# An antibody Fv against a diatom ClpS protein

The target is a ClpS core domain-containing adaptor protein from the Coscinodiscophyceae, a group of diatoms, and the sequence used here may be just one domain of it. The site lies across its beta strands and reaches out to a neighbouring helix and an acidic C-terminal tail. All the structures and binding effects below come from computation; none has been measured.

Target sequence: MTLSAGPAVLDKPATKKEEKVDKEAKKESAGAKSKGWAVRLYNDPMNKREFVARCLTEVCGLNDGSAYQVMMAAHQFGRSVIGNYHLEMAELYRDQLTEHGLVVDMVPLDDE

Starting Fv: VH: QVQLQQSGAELVKPGASVKLSCKASGYIFTDYDMNWVRQRPEQGLEWIGWIVVVIGLIQYNEKFKGKATLTTDTSSSTAYMQLSRLTSEDSAVYFCARGGEMNRLAYWGQGTLVTVSA VL: DIVMTQSPATLSVTPGDRVSLSCRASQSIGNYLHWYQQKSHESPRLLIKYASDLLSGIPSRFSGSGSGSDFTLSINSVEPEDVGVYYCQNTISTPYTFGAGTKLELK

Predicted complex (target, then binder):
């Protein structure tokens, strides 16, 4: 019921577009290439809620409301989806959020 | 094509431990979560827990904390579940299942029967 | 824990019948509800994801509806191969609980 509407959180990405992701382009994920990847946020009691929401805004470009909803869903349900992205952007956001100390991963979208 | 091949049936005595395996093929093992589900005779399905393979994060159903221990070996694309201090109540079929986004379970192993008998 | 309550426990049908299986969550789970079919001596098979999205390869006689806490799996014309147990599962939060199942059998 209160889970995020994925498309609403896919604002324009952060502007940092460097070549650091070319090594990860060699990684192949069966069945995921045409639909993209979900970047997921995990609840982590070591991080304050305001800090988590700010990271989502600054790294992933979420507006304040969406960032709060994603953070609160992770808090309430243990895990939430930040957004769905093409491979290179998903890897960038996953790496940058991890660098800030958040627990995140990415998973290929449904292969049906 | 995605396949999850589980280890063979186990017949064990009370108090023992067993380690069940689930070998994945047909996809990149670290891209997905692995889930474990128990089905006791004439009963339904019980979610045991998942492991997020790439980061090693594990979530257990509280009912199974202390009973089940989930691990993986990424070099062999294999997930493991160790069941400890077995009693007759642990006799069941145990499934592994690959989780995707929001953990719907589209791919299941064939199940491993564990029988605990004195 | 979120309790998933399925009814009826057993449903006896004749091929061609239209049937509905109920699943109720003890609190709202949005559309994070999935339906599985398990035939005798087989692993569960995912039929419907996110309450209403039919998986590829599943016959169109199956459909799902509902959101929040009340969900329904419908079979608009039962076939003999549909015999088995049907489970619903919440995936909004751990534990990802299943209902007790509805056994579909032929009269």
């Amino acid at each position: 019921m209160t889970l995020s509407a994925g498309p609403a959180v896919l604002d324009k990405p952060a502007t940092k577009k460097e070549e650091k992701v070319d090594k990860e382009a060699k990684k192949e994920s069966a069945g995921a290439k045409s639909k993209g990847w979900a970047v997921r946020l995990y609840n982590d009691p070591m991080n304050k809620r305001e800090f988590v929401a700010r990271c989502l805004t600054e790294v992933c470009g979420l507006n304040d409301g969406s960032a709060y909803q994603v953070m609160m869903a992770a808090h309430q349900f243990g895990r939430s989806v930040i957004g769905n992205y093409h491979l290179e952007m998903a890897e960038l956001y996953r790496d940058q959020l991890t660098e800030h100390g958040l627990v995140v991963d990415m998973v290929p979208l449904d292969d049906e | 094509q995605v396949q999850l091949q589980q280890s063979g049936a186990e017949l064990v005595k009370p108090g023992a431990s067993v380690k069940l395996s689930c070998k994945a093929s047909g996809y990149i093992f670290t891209d997905y979560d692995m889930n474990w589900v128990r089905q006791r005779p004439e009963q339904g399905l019980e979610w045991i827990g998942w492991i997020v393979v790439v980061i090693g994060l594990i979530q257990y159903n509280e009912k199974f904390k202390g009973k089940a221990t989930l691990t993986t070996d990424t070099s062999s694309s294999t997930a493991y579940m160790q069941l400890s201090r077995l009693t007759s109540e642990d006799s069941a079929v145990y499934f592994c299942a690959r989780g995707g986004e929001m953990n719907r379970l589209a791919y299941w192993g064939q199940g491993t029967l564990v029988t605990v008998s004195a | 824990d979120i309790v998933m309550t399925q009814s009826p426990a057993t449903l006896s049908v004749t091929p061609g019948d239209r049937v509905s299986l109920s699943c109720r969550a003890s609190q709202s789970i949005g559309n994070y509800l999935h339906w599985y079919q398990q035939k005798s001596h087989e692993s569960p098979r995912l039929l419907i994801k996110y309450a209403s999205d039919l998986l590829s390869g599943i016959p169109s006689r199956f459909s799902g509806s509902g959101s929040g806490s009340d969900f329904t799996l419908s079979i608009n014309s039962v076939e003999p191969e549909d015999v088995g147990v049907y489970y619903c599962q919440n995936t909004i939060s751990t534990p990802y609980t299943f209902g007790a199942g509805t056994k579909l059998e032929l009269k």

Binder residues carry the prefix H: for the heavy chain or L: for the light chain, and target residues have none. Numbering runs sequentially along each chain and follows no antibody scheme.

In the starting model, H:Asp33 forms salt bridges with Arg40 and Arg79, CDR-H2 gathers around Tyr42, and CDR-L3 rests on Phe77. Each mutant is made from the best design so far and compared with it.

## The heavy-chain loops along the strands

The first mutant combines H:D31Q with H:E101R and is predicted to perform far worse against the target than the starting design. Originally H:Asp31, in CDR-H1, lies against Trp37 and Pro108, while H:Glu101, in CDR-H3, lies against Ala38 and Leu109. The mutant cannot be placed reliably, so its contacts are unknown. A long, positive arginine may be unwelcome so near Arg40, but the two changes cannot be judged separately.

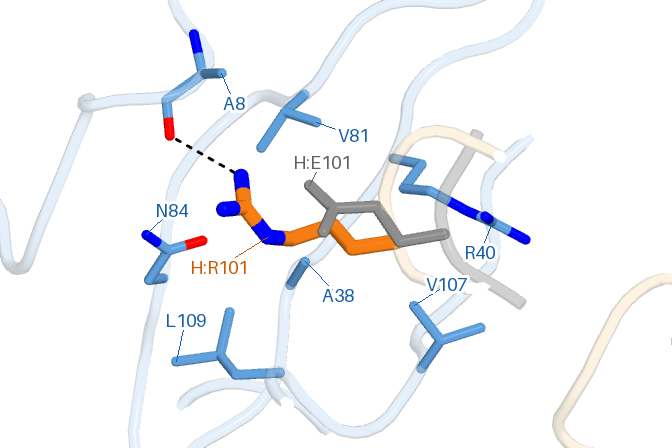
H:E101R is shown near Ala38, Arg40 and Leu109, with the old side chain gray, the new one orange and the target's residues blue. Here and below, any dashes link polar atoms that lie close in one sampled model; some don't hold up in repeat predictions, and the text doesn't count them.

The H:Y32E mutant is modelled as engaging the target much less strongly than the starting design. The tyrosine ring covers Val107 and Pro108, whereas the glutamate yields no dependable complex. A plausible reading is that the change both gives up nonpolar contact and brings negative charge toward the tail of Asp110, Asp111 and Glu112.

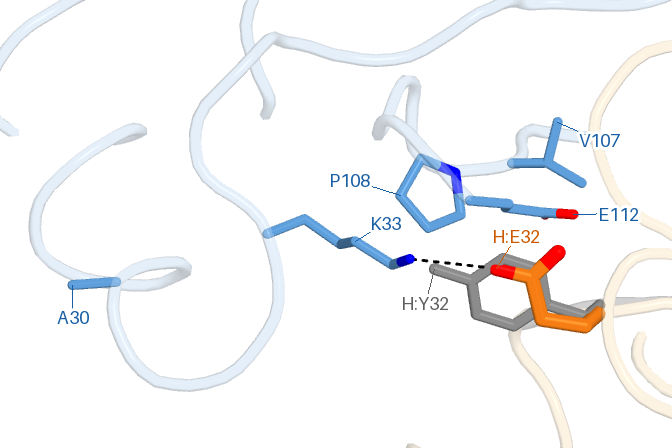
H:Y32E is shown with Val107, Pro108 and Glu112.

## The light chain at Phe77

It would seem that L:S93I leaves predicted affinity higher. Both side chains touch Phe77 from CDR-L3, but isoleucine offers the ring more hydrocarbon surface than a small, polar serine does. The binder also shifts: the backbone of H:Glu101 gains a hydrogen bond to Arg40, L:Leu55 meets Glu112, and L:Ser56 forms a backbone-to-backbone hydrogen bond with that same residue. The benefit may therefore be partly local and partly a matter of seating. This mutant becomes the best design so far.

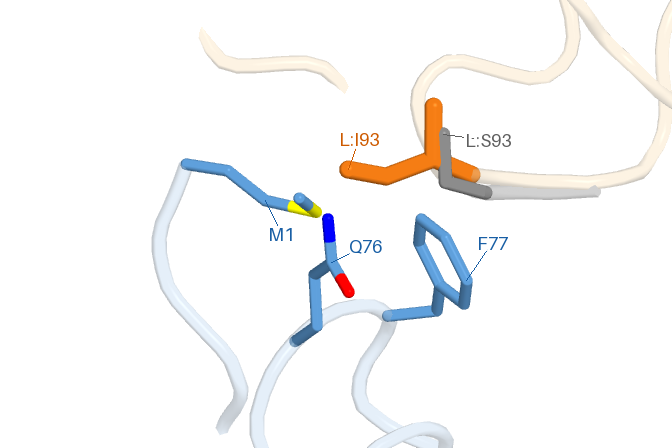
L:S93I is shown beside Gln76 and Phe77, with the old binder laid onto the new pose.

## Around Arg40 and the acidic tail

Given H:Y32R and H:E101V, the next mutant is expected to surpass the best design so far in binding. H:Tyr32 has been touching Val107, Pro108 and Asp110, with a hydrogen bond to the last. Arginine instead forms a salt bridge with Asp110 and hydrogen bonds to the backbone of Pro108 and Leu109. At H:101, valine keeps the contacts with Ala38 and Leu109 and the backbone bond to Arg40. It trades Val81 for Val107 and Asp110, to which its backbone also bonds.

As the pose adjusts, H:Val54 reaches Asp105 and H:Arg104 settles against Asp110. H:Asp33 moves clear of the like-charged Asp105, while H:Asp31 leaves Trp37 and H:Arg98 loses a salt bridge with Asp110. Adding a positive charge and removing a negative one probably suits the acidic tail, though neither change can claim the gain alone. Both are carried forward.

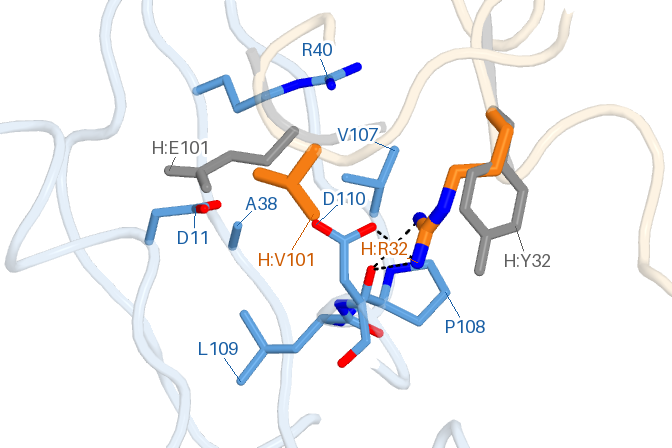
H:Y32R and H:E101V are shown with Ala38, Arg40 and the stretch from Val107 to Asp110, with the old binder laid onto the new pose.

Against the best design so far, H:G100S likely ties on predicted binding. Glycine and serine alike only graze Arg40 and Asp110 from CDR-H3. The pose moves, taking H:Val101 off Ala38 and loosening the fit of H:Arg104 against Asp110, with little apparent cost. The hydroxyl seems to find nothing useful to do, and glycine stays.

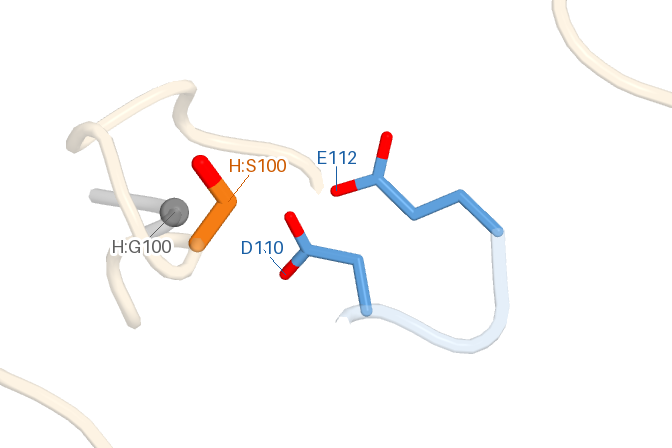
H:G100S is shown near Asp110 and Glu112.

In a word, the forecast for H:D33S with H:R104A is worse, and by a wide margin. These changes remove the carboxylate that pairs with Arg40 and Arg79 and the arginine that pairs with Asp110, and no credible pose remains. H:Asp33 is a natural suspect, because one acid serves both target arginines, but this mutant does not isolate it.

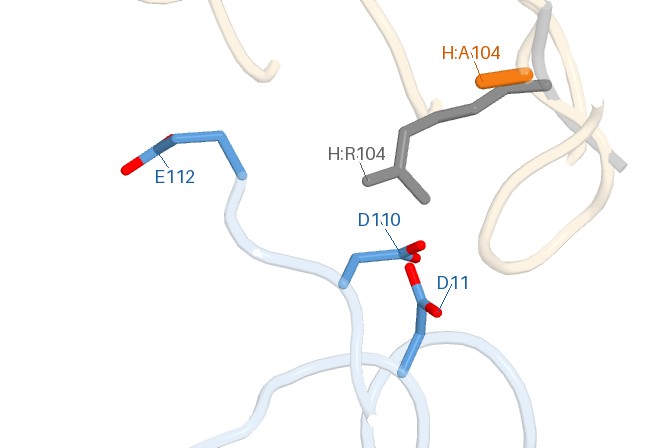
H:R104A is shown near Asp110 and Glu112, with the mutant laid onto the earlier design's pose.

The mutant carrying H:R32D and L:Y50K is predicted to perform far worse than the best design so far. H:Arg32 bonds to Asp110 and the backbone of Pro108 and Leu109, while L:Tyr50, in CDR-L2, has no consistent partner at this stage. The new complex is too uncertain to read. Aspartate cannot donate the arginine's hydrogen bonds and should repel Asp110, which echoes H:Y32E, although the lysine may share the blame.

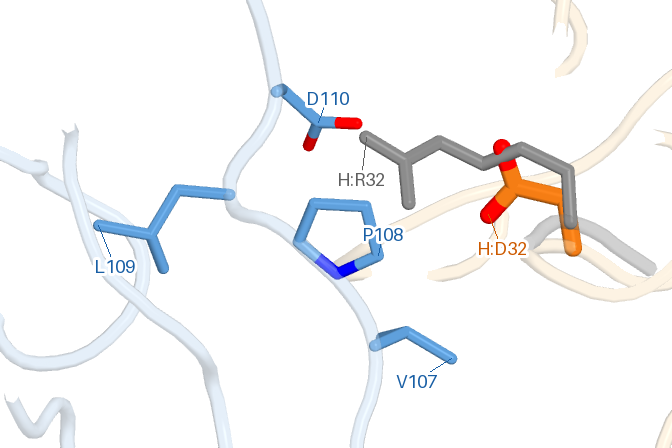
H:R32D is shown with Val107, Pro108, Leu109 and Asp110, with the mutant laid onto the earlier design's pose.

With H:G100S and L:Y32W together, the modelled binder engages the target about as strongly as the best design so far. H:Ser100 again just brushes Asp110, and the same packing by H:Val101 and H:Arg104 falls away as the pose shifts. In CDR-L1, L:Tyr32 skims Ala8, and tryptophan makes no lasting contact at all. A larger ring presumably adds little without a surface to cover. Neither change is kept.

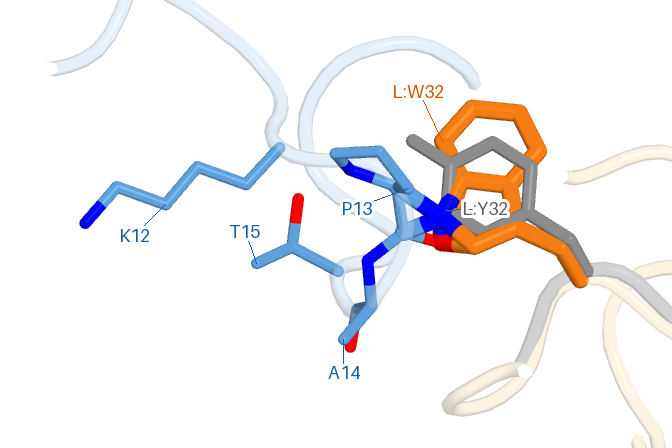
L:Y32W is shown with Lys12, Pro13, Ala14 and Thr15, with the old binder laid onto the new pose.

## The surface from Val81 to Tyr42

The pair H:I28L and H:M102K appears to leave predicted affinity about where it was. Neither isoleucine nor leucine at H:28, in CDR-H1, holds a steady contact here. Lysine at H:102 lies against Val81 as methionine does, perhaps through its long hydrocarbon stem. However, the binder adopts a different pose, so the tie is weak evidence that the two are interchangeable. The best design so far stands.

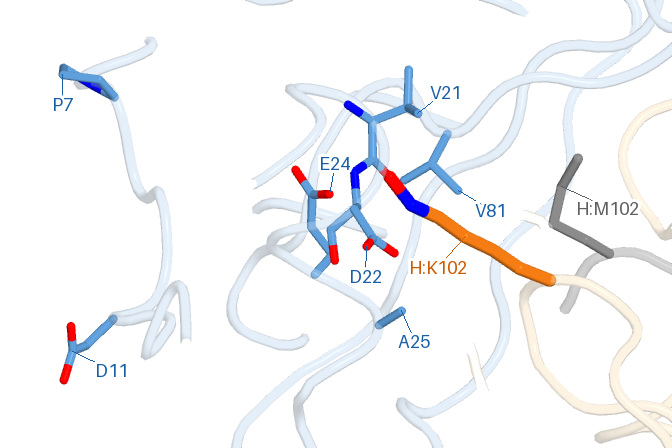
H:M102K is shown with Val81 and nearby residues including Asp22, Glu24 and Ala25.

Given H:L57K and H:R104P, the mutant is expected to bind better than the best design so far. In CDR-H2, lysine preserves the leucine's contact with Tyr42. In CDR-H3, proline gives up the arginine's packing and salt bridge with Asp110 and has no regular partner. The pose shifts, and H:Arg32 also loses its salt bridge with Asp110, while H:Val101 stops packing there.

These losses do not explain the gain. Proline might stiffen the loop helpfully, or lysine might suit the aromatic ring, but both ideas are conjecture. The result does show that H:Arg104 is dispensable in this setting, which strengthens the suspicion that H:D33S drove the earlier loss. Both changes are carried forward.

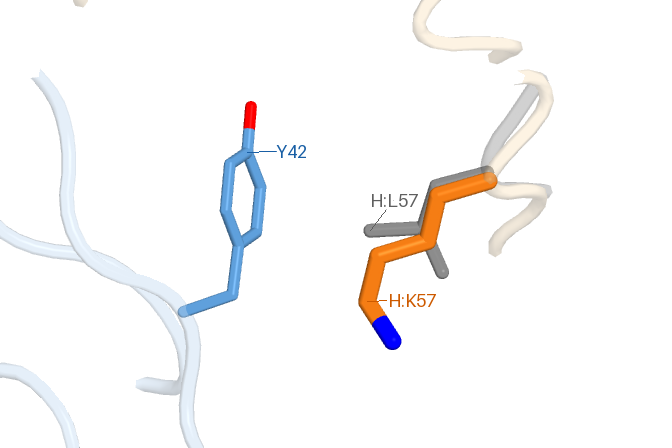
H:L57K is shown beside Tyr42.

Against this new best design, H:D31W with H:N103H likely loses heavily on predicted binding. H:Asp31 now touches only Pro108, and tryptophan adds Trp37. In CDR-H3, H:Asn103 hardly reaches Arg79, whereas histidine hydrogen bonds to it. In the shifted pose, H:Arg32 regains its salt bridge with Asp110 but stops packing against Pro108, and H:Val101 leaves Ala38. The larger side chains may unsettle their neighbours, though the contacts give no clear cause. Extra contacts alone do not guarantee a better design.

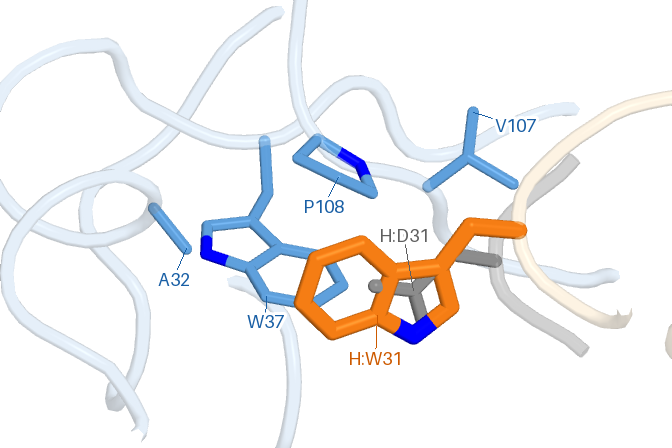
H:D31W is shown with Trp37, Val107 and Pro108.

The one-word prediction for H:V52N is worse, and greatly so. Valine sits against Tyr42 from CDR-H2. Asparagine replaces that packing with hydrogen bonds to Tyr42 and Asp105, and H:Val54 loses touch with Asp105. An amide must shed water to enter an interface, and these bonds probably fail to repay that cost and the lost nonpolar fit. Valine stays.

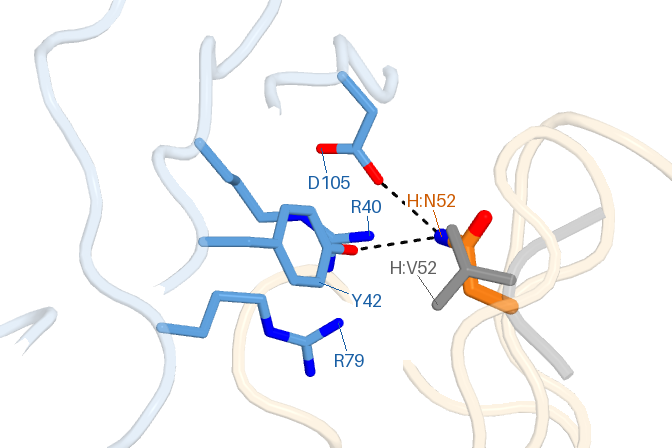
H:V52N is shown among Arg40, Tyr42, Arg79 and Asp105.

The H:M102L mutant is predicted to perform far worse than the best design so far. Leucine still meets Val81, but the pose shifts and H:Val101 comes off Ala38. That contact also disappears in the H:G100S ties, so it is unlikely to be the whole story. Methionine and lysine are both unbranched and flexible, which suggests that shape matters more here than hydrophobicity, with the caveat that lysine was modelled in another pose.

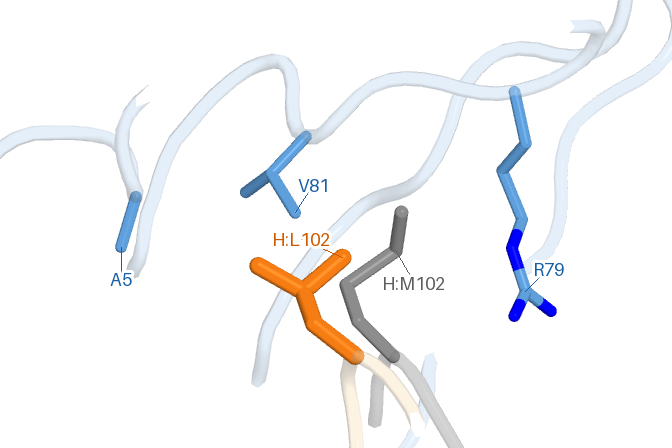
H:M102L is shown with Ala5, Arg79 and Val81.

## The edges of the site

The L:K49Y mutant is modelled as engaging the target about as strongly as the best design so far. This framework lysine forms a salt bridge with Glu112, which tyrosine merely grazes, while H:Tyr107 gains a contact with Asp111. Either the new contact compensates or a salt bridge at the tip of the tail is worth little. Lysine is retained.

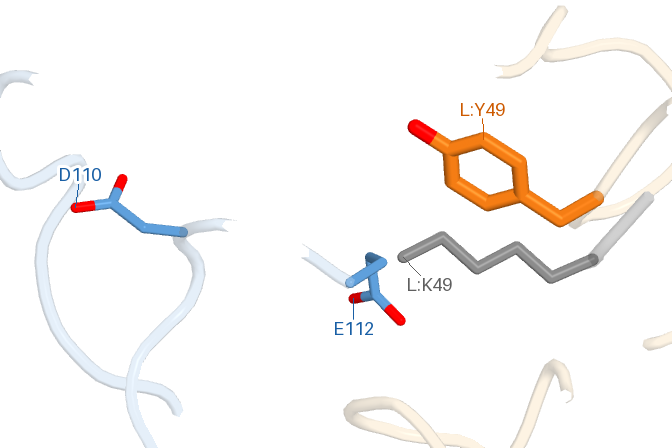
L:K49Y is shown near Asp110 and Glu112.

It would seem that H:D31Y with H:V54Y raises predicted affinity. Tyrosine at H:31 keeps the aspartate's contact with Pro108 and adds Trp37. At H:54, valine touches only Asp105, whereas tyrosine also lies against Arg94 and hydrogen bonds to it. H:Arg32 gains a hydrogen bond to the backbone of Asp111, although H:Asp33 again comes close to the like-charged Asp105.

Tyrosine offers both a flat face and a polar tip, which should suit these mixed surfaces. Yet tryptophan at H:31 reaches the same partners in a mutant that fares badly, so covering Trp37 is no assurance of a gain. The credit belongs to the pair, and both changes are kept.

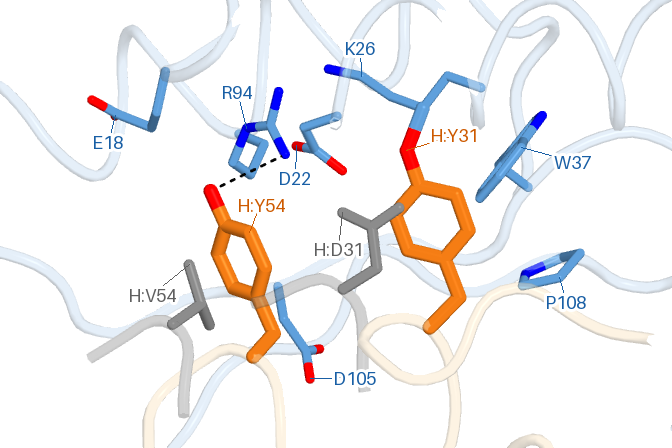
H:D31Y and H:V54Y are shown with Trp37, Arg94, Asp105 and Pro108.

## The complex as a whole

That mutant is the best design overall, with a confidently modelled interface and far better predicted binding than the start. It carries H:D31Y, H:Y32R, H:V54Y, H:L57K, H:E101V, H:R104P and L:S93I.

Final Fv: VH: QVQLQQSGAELVKPGASVKLSCKASGYIFTYRDMNWVRQRPEQGLEWIGWIVVYIGKIQYNEKFKGKATLTTDTSSSTAYMQLSRLTSEDSAVYFCARGGVMNPLAYWGQGTLVTVSA VL: DIVMTQSPATLSVTPGDRVSLSCRASQSIGNYLHWYQQKSHESPRLLIKYASDLLSGIPSRFSGSGSGSDFTLSINSVEPEDVGVYYCQNTIITPYTFGAGTKLELK

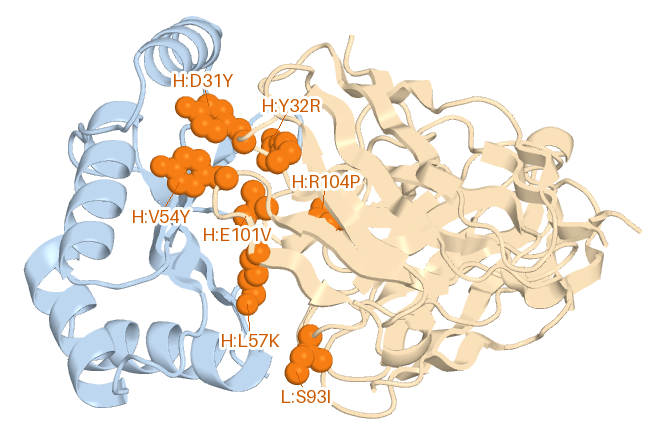
The whole final complex is shown with the target pale blue, the binder pale orange and the side chains that differ from the start as orange spheres.

## What this target wants from a binder

At the centre, the predictions favor an acid at H:33 facing Arg40 and Arg79, along with nonpolar packing from H:Val52 on Tyr42, H:Met102 on Val81 and L:Ile93 on Phe77.

Toward the tail, they favor arginine at H:32 together with valine at H:101. In the final model the arginine hydrogen bonds to the backbone of Pro108, Asp110 and Asp111. The valine rests on Ala38, Val107 and Glu112, and its backbone bonds to Arg40 and Glu112. Particular salt bridges to the tail appear replaceable.

Around the rim, the favored design pairs tyrosines at H:31 and H:54, which reach Trp37 and Arg94. It also pairs H:Lys57 on Tyr42 with H:Pro104, which ends up against Glu112.

The predictions argue against acids at H:32, asparagine at H:52 and leucine at H:102. More tentatively, since these come from paired changes, they disfavor removing H:Asp33, placing arginine at H:101, and combining tryptophan at H:31 with histidine at H:103.